Designing a minibinder against an archaeal alpha-galactosidase NEW3 domain-containing protein

Our target is an alpha-galactosidase NEW3 domain-containing protein from Archaea, with this sequence: MKLLDIFGKKDVGEELTKKIPYGMKLSFHPYRLNANKMESVMLIIELKNLKEEVLLTSVVVQLPKNLGFDQTALSNAREIRLGELRPGEEKVVKVEVWGNPRTDAGEYPVDVTAICHYRNYGYMLNAEKKNVVLRAV

The minibinder we start from is: DDDDDDDSFVDLPDGRRVSLREAYEELAKYLQNADSPDSNGSGWRFILLLFRMNKRELRRLLAEVEKRAAAETDPDKKIYAQIIAALIRRLLRQ

Predicted complex (target, then binder):
């Protein structure tokens, strides 16, 4: 079904965005980061397509200050393109999260936003955001 | 008068603080480039911005997006503006 045909019917945009498109579970393995060390943990993103249609999917991970995606910590947000997820399909995405000598003990909220697209990754259709706290001890 | 439109600000993902008017202008730029087949854009940055906006800011942005959609003559841009408006409405319900 073309997107234009969808909009030929009143308020179809509301129908497309009305429901949450993804089930998302977030965890860390190991579940704690050693404070003040150049070490990493693995962020596990378990994602399920909750819709009855194929969803072109990406996830965006946002890290707080003093965490990085690698030892350089040059960026604090990363987009990961997952391709098409069939109805009910589950996918596991693993992302390294690094601490450093300035990562003091405490709580570090990490946000993950799952985005579905139409046509290509430049078109945003719907999104769902969750967070998870990483503890450094 | 309970509309806080002249002092509303939003922090962009890159750390810049912008007025709500400037946030609308970022959306307008995104919509003009949305037909790029290679999706070089960082439209996901705009989505992250939406999740940082409060209810008042979202209502103001929604009004501007709906005005833009009504005036838009390119059917692909019009449809996308309508989709963004629908997403903003969903966020306002939560």
């Amino acid at each position: 079904m073309k997107l234009l045909d969808i909009f030929g019917k009143k308020d179809v945009g509301e129908e497309l965005t009305k429901k949450i498109p993804y089930g998302m579970k977030l965890s860390f393995h190991p579940y704690r980061l050693n404070a003040n060390k150049m070490e990493s943990v693995m962020l596990i993103i378990e994602l399920k397509n909750l819709k009855e249609e194929v969803l072109l999917t990406s996830v965006v991970v946002q890290l707080p200050k003093n965490l990085g995606f690698d030892q350089t910590a040059l960026s604090n947000a990363r987009e990961i393109r997952l391709g098409e997820l069939r109805p009910g399909e589950e996918k596991v995405v693993k992302v390294e999260v690094w601490g450093n000598p300035r990562t003091d003990a405490g709580e570090y909220p990490v946000d993950v936003t799952a985005i579905c697209h139409y046509r290509n990754y430049g078109y945003m259709l719907n999104a769902e955001k969750k967070n998870v706290v990483l503890r450094a001890v | 008068d309970d509309d806080d439109d002249d002092d509303s600000f939003v922090d962009l993902p890159d750390g810049r603080r912008v007025s709500l008017r400037e946030a609308y202008e970022e959306l307008a730029k995104y919509l003009q480039n949305a037909d790029s087949p290679d999706s070089n854009g960082s439209g996901w940055r705009f989505i992250l911005l939406l999740f940082r906006m409060n209810k008042r800011e979202l209502r103001r942005l929604l009004a501007e997006v709906e005005k833009r959609a009504a005036a838009e003559t390119d059917p692909d841009k019009k449809i996308y503006a309508q989709i963004i408006a629908a997403l903003i409405r969903r966020l306002l319900r939560q």

Nothing here is measured in a lab: every structure and every effect is a computed prediction.

We begin with I79W, in the binder's helix 4, where the isoleucine rests against the target's L3, L4 and F7. With I79W applied, binding is presumably enhanced. The binder shifts, and the tryptophan lies against the target's K9, K10, Y118 and L125. Its broad ring may cover this surface better, though contacts change elsewhere too. This mutant becomes our template, the design that further mutations build on and are compared with.

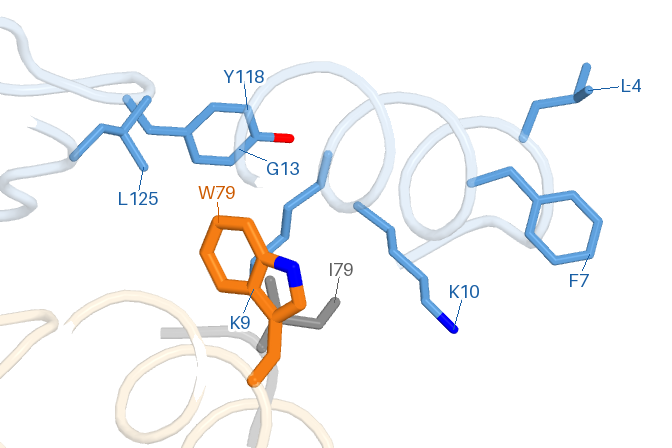
I79W near the target's F7, K9, K10, Y118 and L125, with the old side chain gray, the new one orange and target residues blue. Dashes in these pictures mark polar contacts in a single prediction; the text follows the consensus of the predictions, so the two can differ.

Next is F51Q, in helix 2, where the phenylalanine touches the target's T113, A127, E128 and K129. There is reason to expect that F51Q makes binding neither stronger nor weaker. Glutamine still touches K129 and hydrogen-bonds to T113, which may make up for the missing ring. We keep the template.

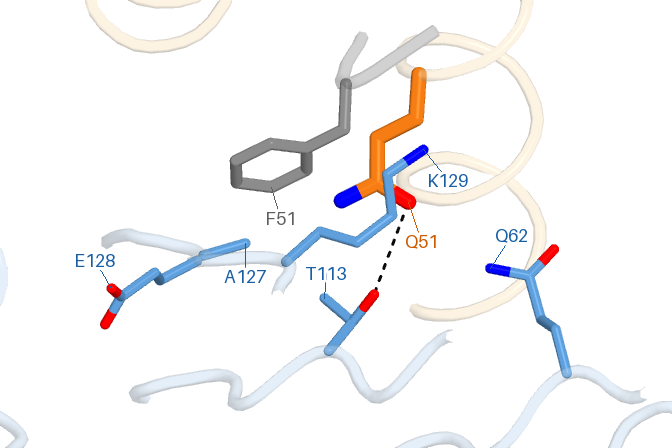
F51Q beside the target's T113, A127, E128 and K129.

On the same helix, L48P replaces a leucine that sits against the target's Q62 and T113. As long as L48P is included, the binder is predicted to fall far short of the template. No reliable binding arrangement emerges, so we have no contacts to read. Proline lacks the backbone hydrogen a helix needs, and probably distorts this one.

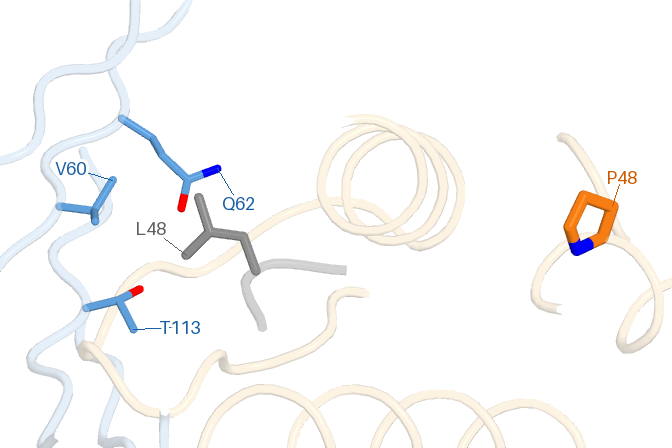
L48P, overlaid on the template's pose, near the target's V60, Q62 and T113.

Now consider S39E+Y80Q+L87F. The binder's loop residue S39 hydrogen-bonds to the target's E79 and R81, while in helix 4, Y80 touches and hydrogen-bonds to the target's Y123, and L87 touches its N126. Swap these in and the design ends up a much stronger binder in the prediction. E39 has no lasting partner, Q80 stays against Y123, and F87 spreads across the target's M124, N126 and A127. That wider coverage is a plausible contributor, but this mutant cannot separate the three mutations. All three enter the template.

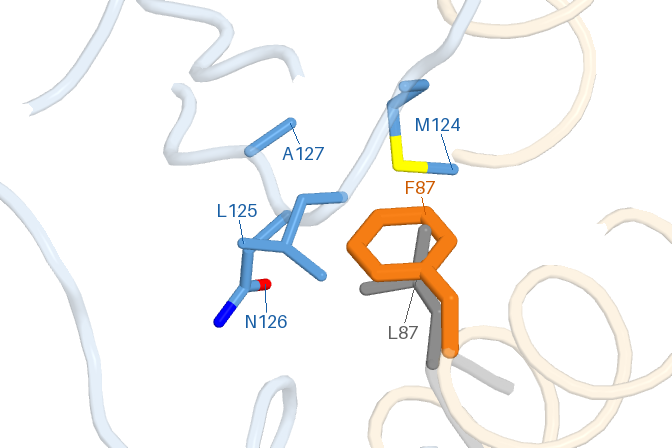
L87F beside the target's M124, L125, N126 and A127.

A34G removes a methyl group from a binder loop, where it meets the target's G122 and Y123. With A34G applied, binding is presumably maintained. Glycine only grazes Y123, and the binder's Y30 loses its hydrogen bond to the G122 backbone, so both contacts seem dispensable here. The template is unchanged.

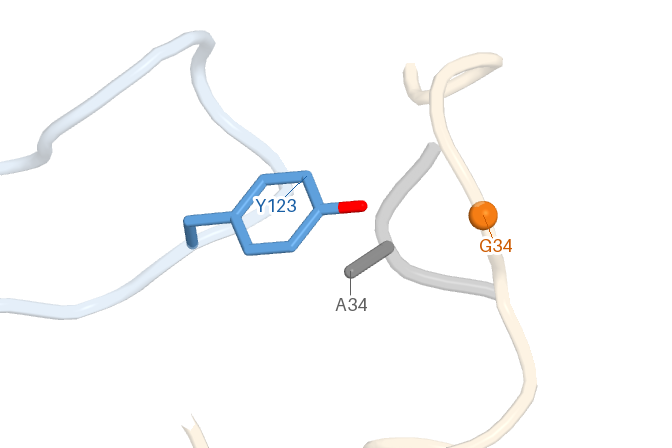
A34G near the target's Y123, with the old binder overlaid on the new pose.

In S42V+L48P+A86G, the loop serine hydrogen-bonds to the target's E79 and touches its Y121, the leucine touches its V60, Q62 and T113, and the helix 4 alanine touches its E14. There is reason to expect that this combination makes binding far weaker. V42 holds no contact, P48 keeps V60 and T113, and G86 makes a backbone hydrogen bond to the target's T17. Having seen proline alone, we can suspect it again, though glycine also tends to loosen helices.

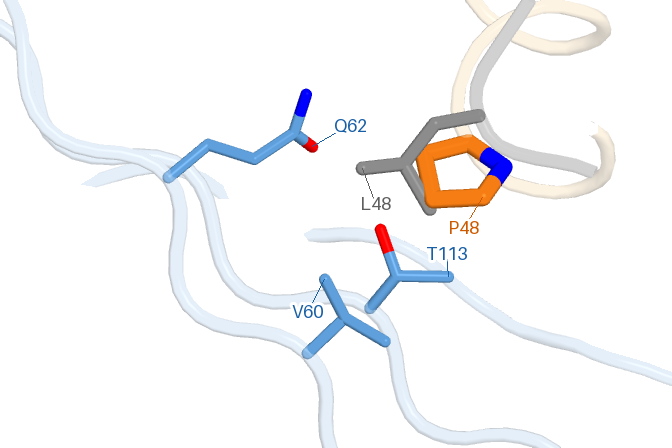
L48P beside the target's V60, Q62 and T113.

D38Y+L48A changes that same leucine, along with a loop aspartate that forms a salt bridge with the target's R81. As long as this pair is included, the binder is expected to track the template closely. Y38 finds no regular partner and A48 just brushes Q62, while the binder's P13 and D14 pick up the target's D111 and N76. So position 48 apparently tolerates a small side chain that suits a helix. We keep the template.

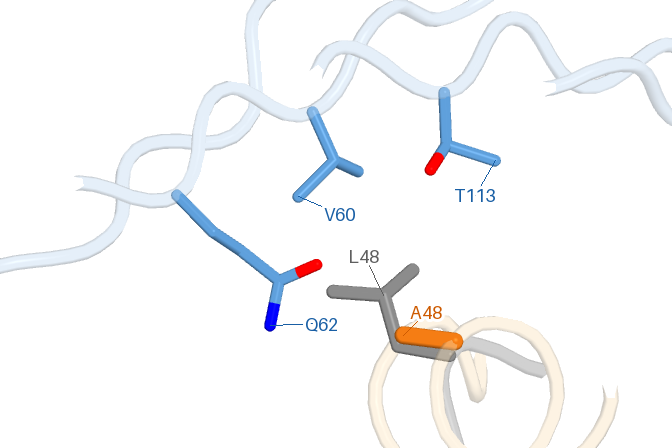
L48A beside the target's V60, Q62 and T113.

I47Q alters a helix 2 isoleucine lying on the target's I115 and M124. Swap in I47Q and the predicted result is a much weaker binder. Glutamine keeps M124 but loses I115, and the binder's A34 comes away from the target. Both of the isoleucine's partners are hydrophobic, so a polar amide is probably a poor match.

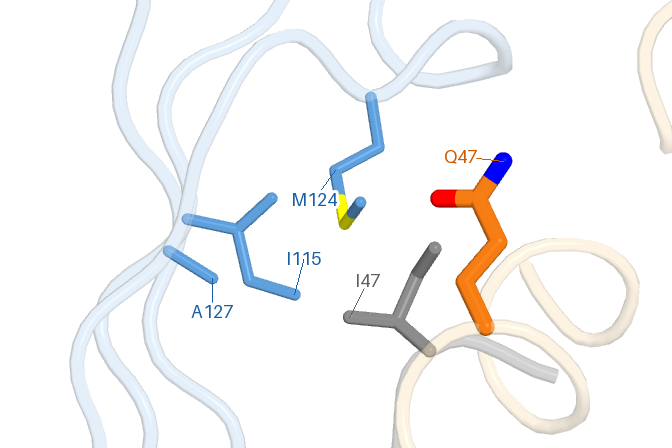
I47Q beside the target's I115, M124 and A127.

Next comes R52A+F87Y+R93L. The binder's R52 forms a salt bridge with the target's D111, though it also sits near the like-charged K129. F87 covers the target's M124, N126 and A127, and R93 pairs with its E14. With these applied, binding is presumably much reduced. The binder shifts, both salt bridges vanish, and Y87 keeps M124 and A127, hydrogen-bonding to the latter's backbone. The lost charges, the added hydroxyl or both could be responsible.

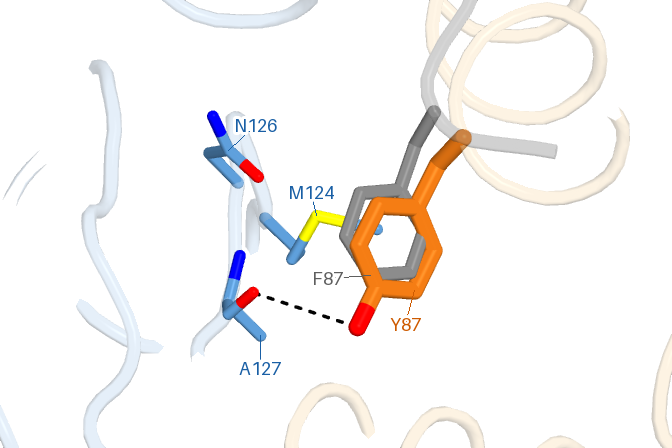
F87Y beside the target's M124, N126 and A127.

F87V changes only that phenylalanine on M124, N126 and A127. There is reason to expect that F87V makes binding far weaker. Valine makes no lasting contact, and the binder's Y30 and A34 lose their hold on the target's G122 and Y123. It is probably too short to reach the surface the ring covers.

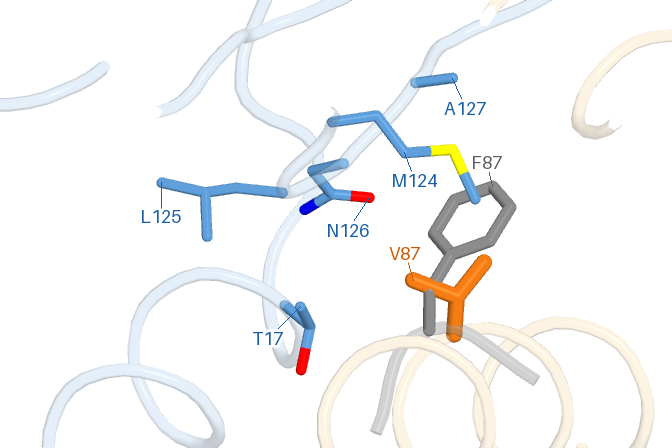
F87V near the target's T17, M124, N126 and A127.

In Y30Q+D38S+F51Y, the helix 1 tyrosine hydrogen-bonds to the backbone of the target's G122 and M124, the aspartate pairs with its R81, and the phenylalanine lies on its T113 and A127 through K129. As long as these are included, the binder is predicted to underperform the template badly. Q30 and S38 lose their partners, and Y51 keeps only T113 and K129. Since D38 has been replaced before without apparent cost, suspicion leans toward the other two.

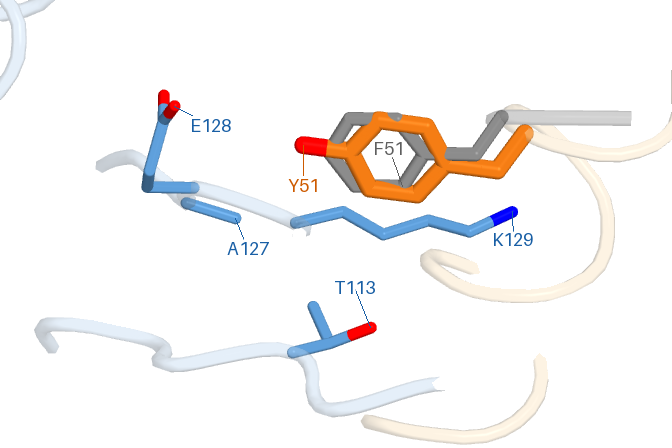
F51Y beside the target's T113, A127, E128 and K129.

Q80M+F87L changes the glutamine against the target's Y123 and the ring on its M124, N126 and A127. Swap in this pair and the design ends up, by prediction, a far weaker binder. M80 still touches Y123, but L87 only skims the target's T17, N126 and A127. Together with the valine result, this suggests that position 87 needs the ring's reach, although methionine may contribute.

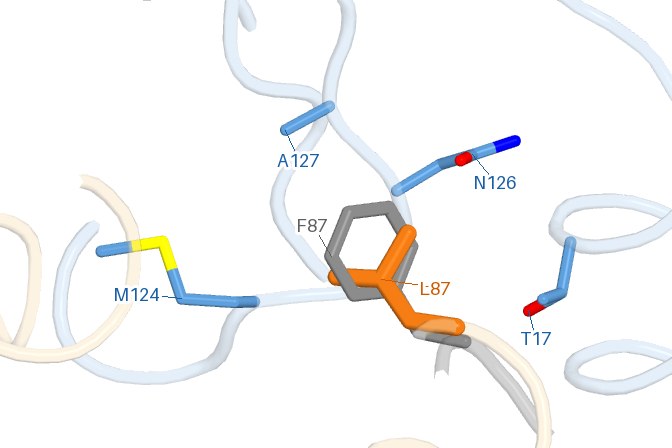
F87L near the target's T17, M124, N126 and A127.

Now take L48V+D76E. The leucine touches the target's V60, Q62 and T113, and the helix 4 aspartate forms a salt bridge with its R119. With this pair applied, binding is presumably enhanced. Both new residues keep the same partners, and the binder's K77 gains a hydrogen bond to the target's Y123. Perhaps valine fits more snugly or glutamate reaches more easily, but the contacts do not settle it. Both mutations join the template.

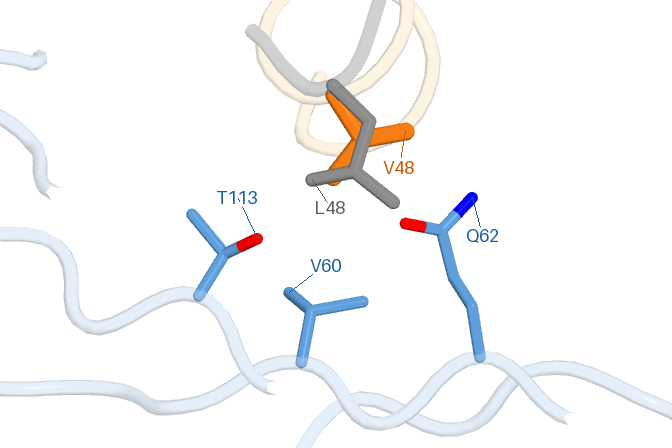
L48V beside the target's V60, Q62 and T113.

Here is F51Y alone, changing the ring on the target's T113, A127, E128 and K129. There is reason to expect that F51Y makes binding far weaker. Tyrosine loses A127 and E128, and the binder's P13 and P37 lose contacts elsewhere. Because glutamine was tolerated in an earlier template, polarity alone is an unlikely cause. The hydroxyl may instead make a rigid ring too long for the site.

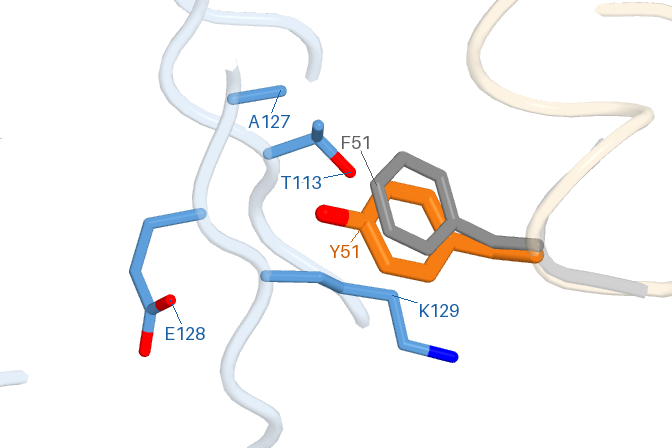
F51Y near the target's T113, A127, E128 and K129.

In Y30D+E76D+A86S, the tyrosine hydrogen-bonds to the backbone of the target's M124, the glutamate pairs with its R119, and the alanine has no regular partner. As long as these are included, the binder is expected to trail the template by a wide margin. D30 loses contact, D76 turns to the target's K10, and S86 grazes its T17. The binder's D35 also lets go of R119. Losing both bridges to that arginine may matter, as may losing the tyrosine.

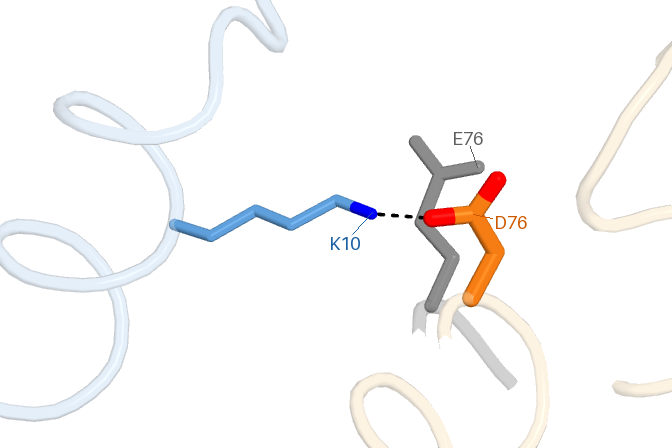
E76D near the target's K10, with the old binder overlaid on the new pose.

K29A+W44A replaces a helix 1 lysine with no stable target contact, and a helix 2 tryptophan lying across the target's V60, A77 and E79. Swap these in and we end up with a weaker predicted binder. A29 still has no partner, A44 keeps only E79, and the binder shifts. The likelier cause is the loss of the large ring over V60 and A77, though it is not tested alone.

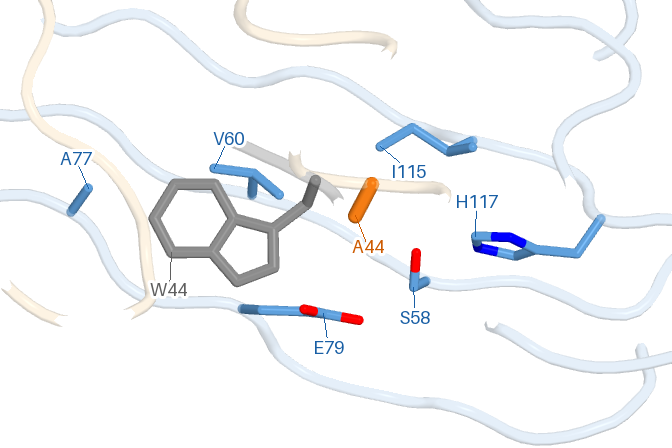
W44A near the target's V60, A77, E79 and I115.

In D14E+A34G+R90I, the loop aspartate hydrogen-bonds to the target's N76 and the alanine touches its G122 and Y123. The helix 4 arginine hydrogen-bonds to the target's N126 and A127 backbone and pairs with its E128. With these applied, binding is presumably sharply reduced. The binder's E14 and G34 only brush their old partners, and I90 touches the target's L16 instead. A34G alone was neutral earlier, so the arginine's lost polar network is a reasonable suspect, with D14E also possible.

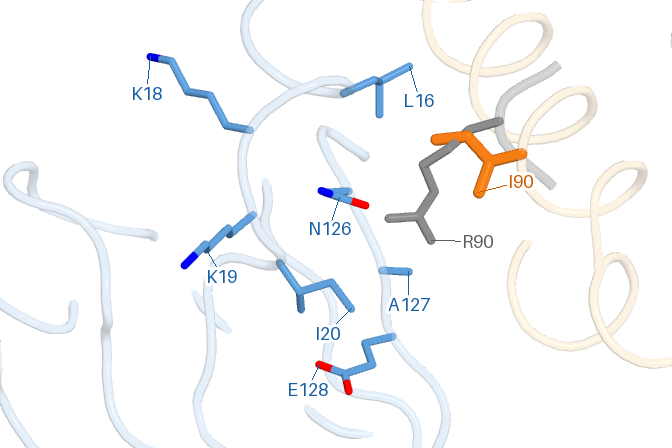
R90I near the target's L16, N126, A127 and E128.

G43A+F51Y changes a loop glycine with no lasting contact, plus the ring on the target's T113 and A127 through K129. There is reason to expect that this pair makes binding far weaker. A43 reaches the target's G122, while Y51 keeps T113 and K129 and hydrogen-bonds to the A127 backbone. These additions seem unable to offset the tyrosine's cost.

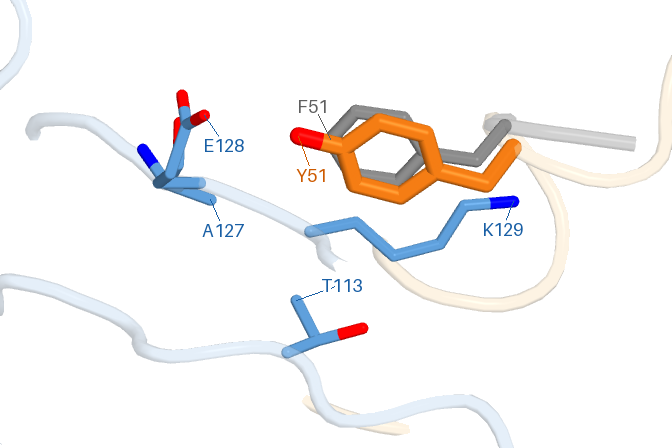
F51Y with the target's T113, A127, E128 and K129.

F51Y+L58R combines that same ring mutation with a change at a helix 3 leucine that has no consistent target contact. As long as both are included, the binder is predicted to fall far below the template. R58 has no partner either, while Y51 retains all the phenylalanine's neighbors and hydrogen-bonds to the target's A127 backbone. These contacts do not explain the drop, but it agrees with F51Y alone.

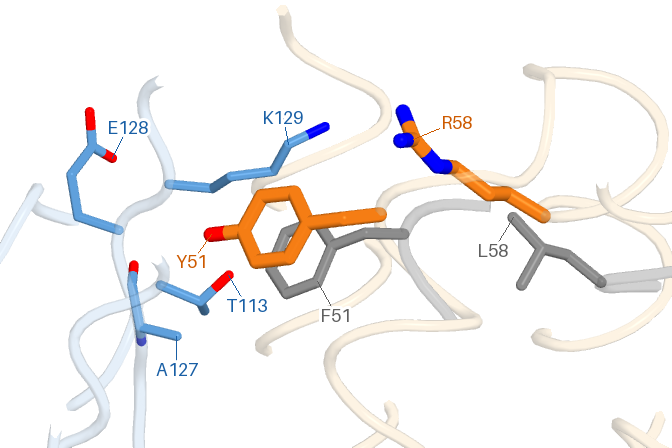
F51Y, from F51Y+L58R, beside the target's T113, A127, E128 and K129.

The best design overall is therefore S39E+L48V+D76E+I79W+Y80Q+L87F. It has a confidently modelled interface and is predicted to bind far better than the starting design. Its sequence is: DDDDDDDSFVDLPDGRRVSLREAYEELAKYLQNADSPDENGSGWRFIVLLFRMNKRELRRLLAEVEKRAAAETDPEKKWQAQIIAAFIRRLLRQ

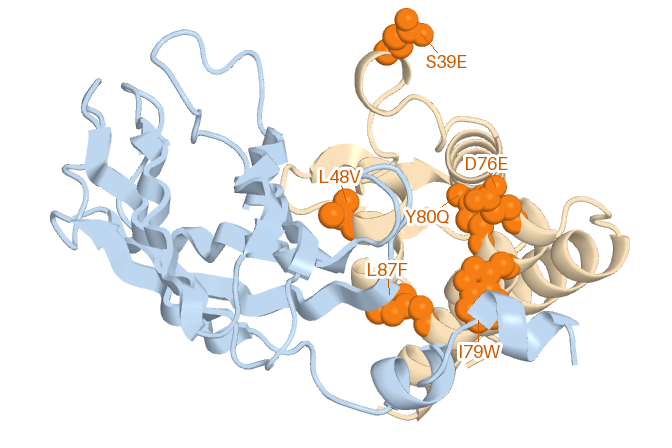
The final complex, with the target pale blue, the binder pale orange and side chains that differ from the start as orange spheres.

So what does this target want? The predictions favor a hydrophobic center, with the binder's I47 on the target's I115 and M124, and F87 on its M124 and A127. They favor tryptophan at binder position 79, finally against the target's I6, F7 and Y118, and probably at 44, over its V60 and A77. Position 48 suits a modest aliphatic residue such as valine, and position 51 takes phenylalanine or, in an earlier template, glutamine.

Around that center, with less certainty because these residues changed in groups, the predictions favor an acid at 76 for the target's R119, arginines at 52 and 90 for its D111 and E128, and Y30 for its M124 backbone. What they disfavor most clearly is proline at 48, glutamine at 47, tyrosine at 51 and a smaller side chain in place of the ring at 87.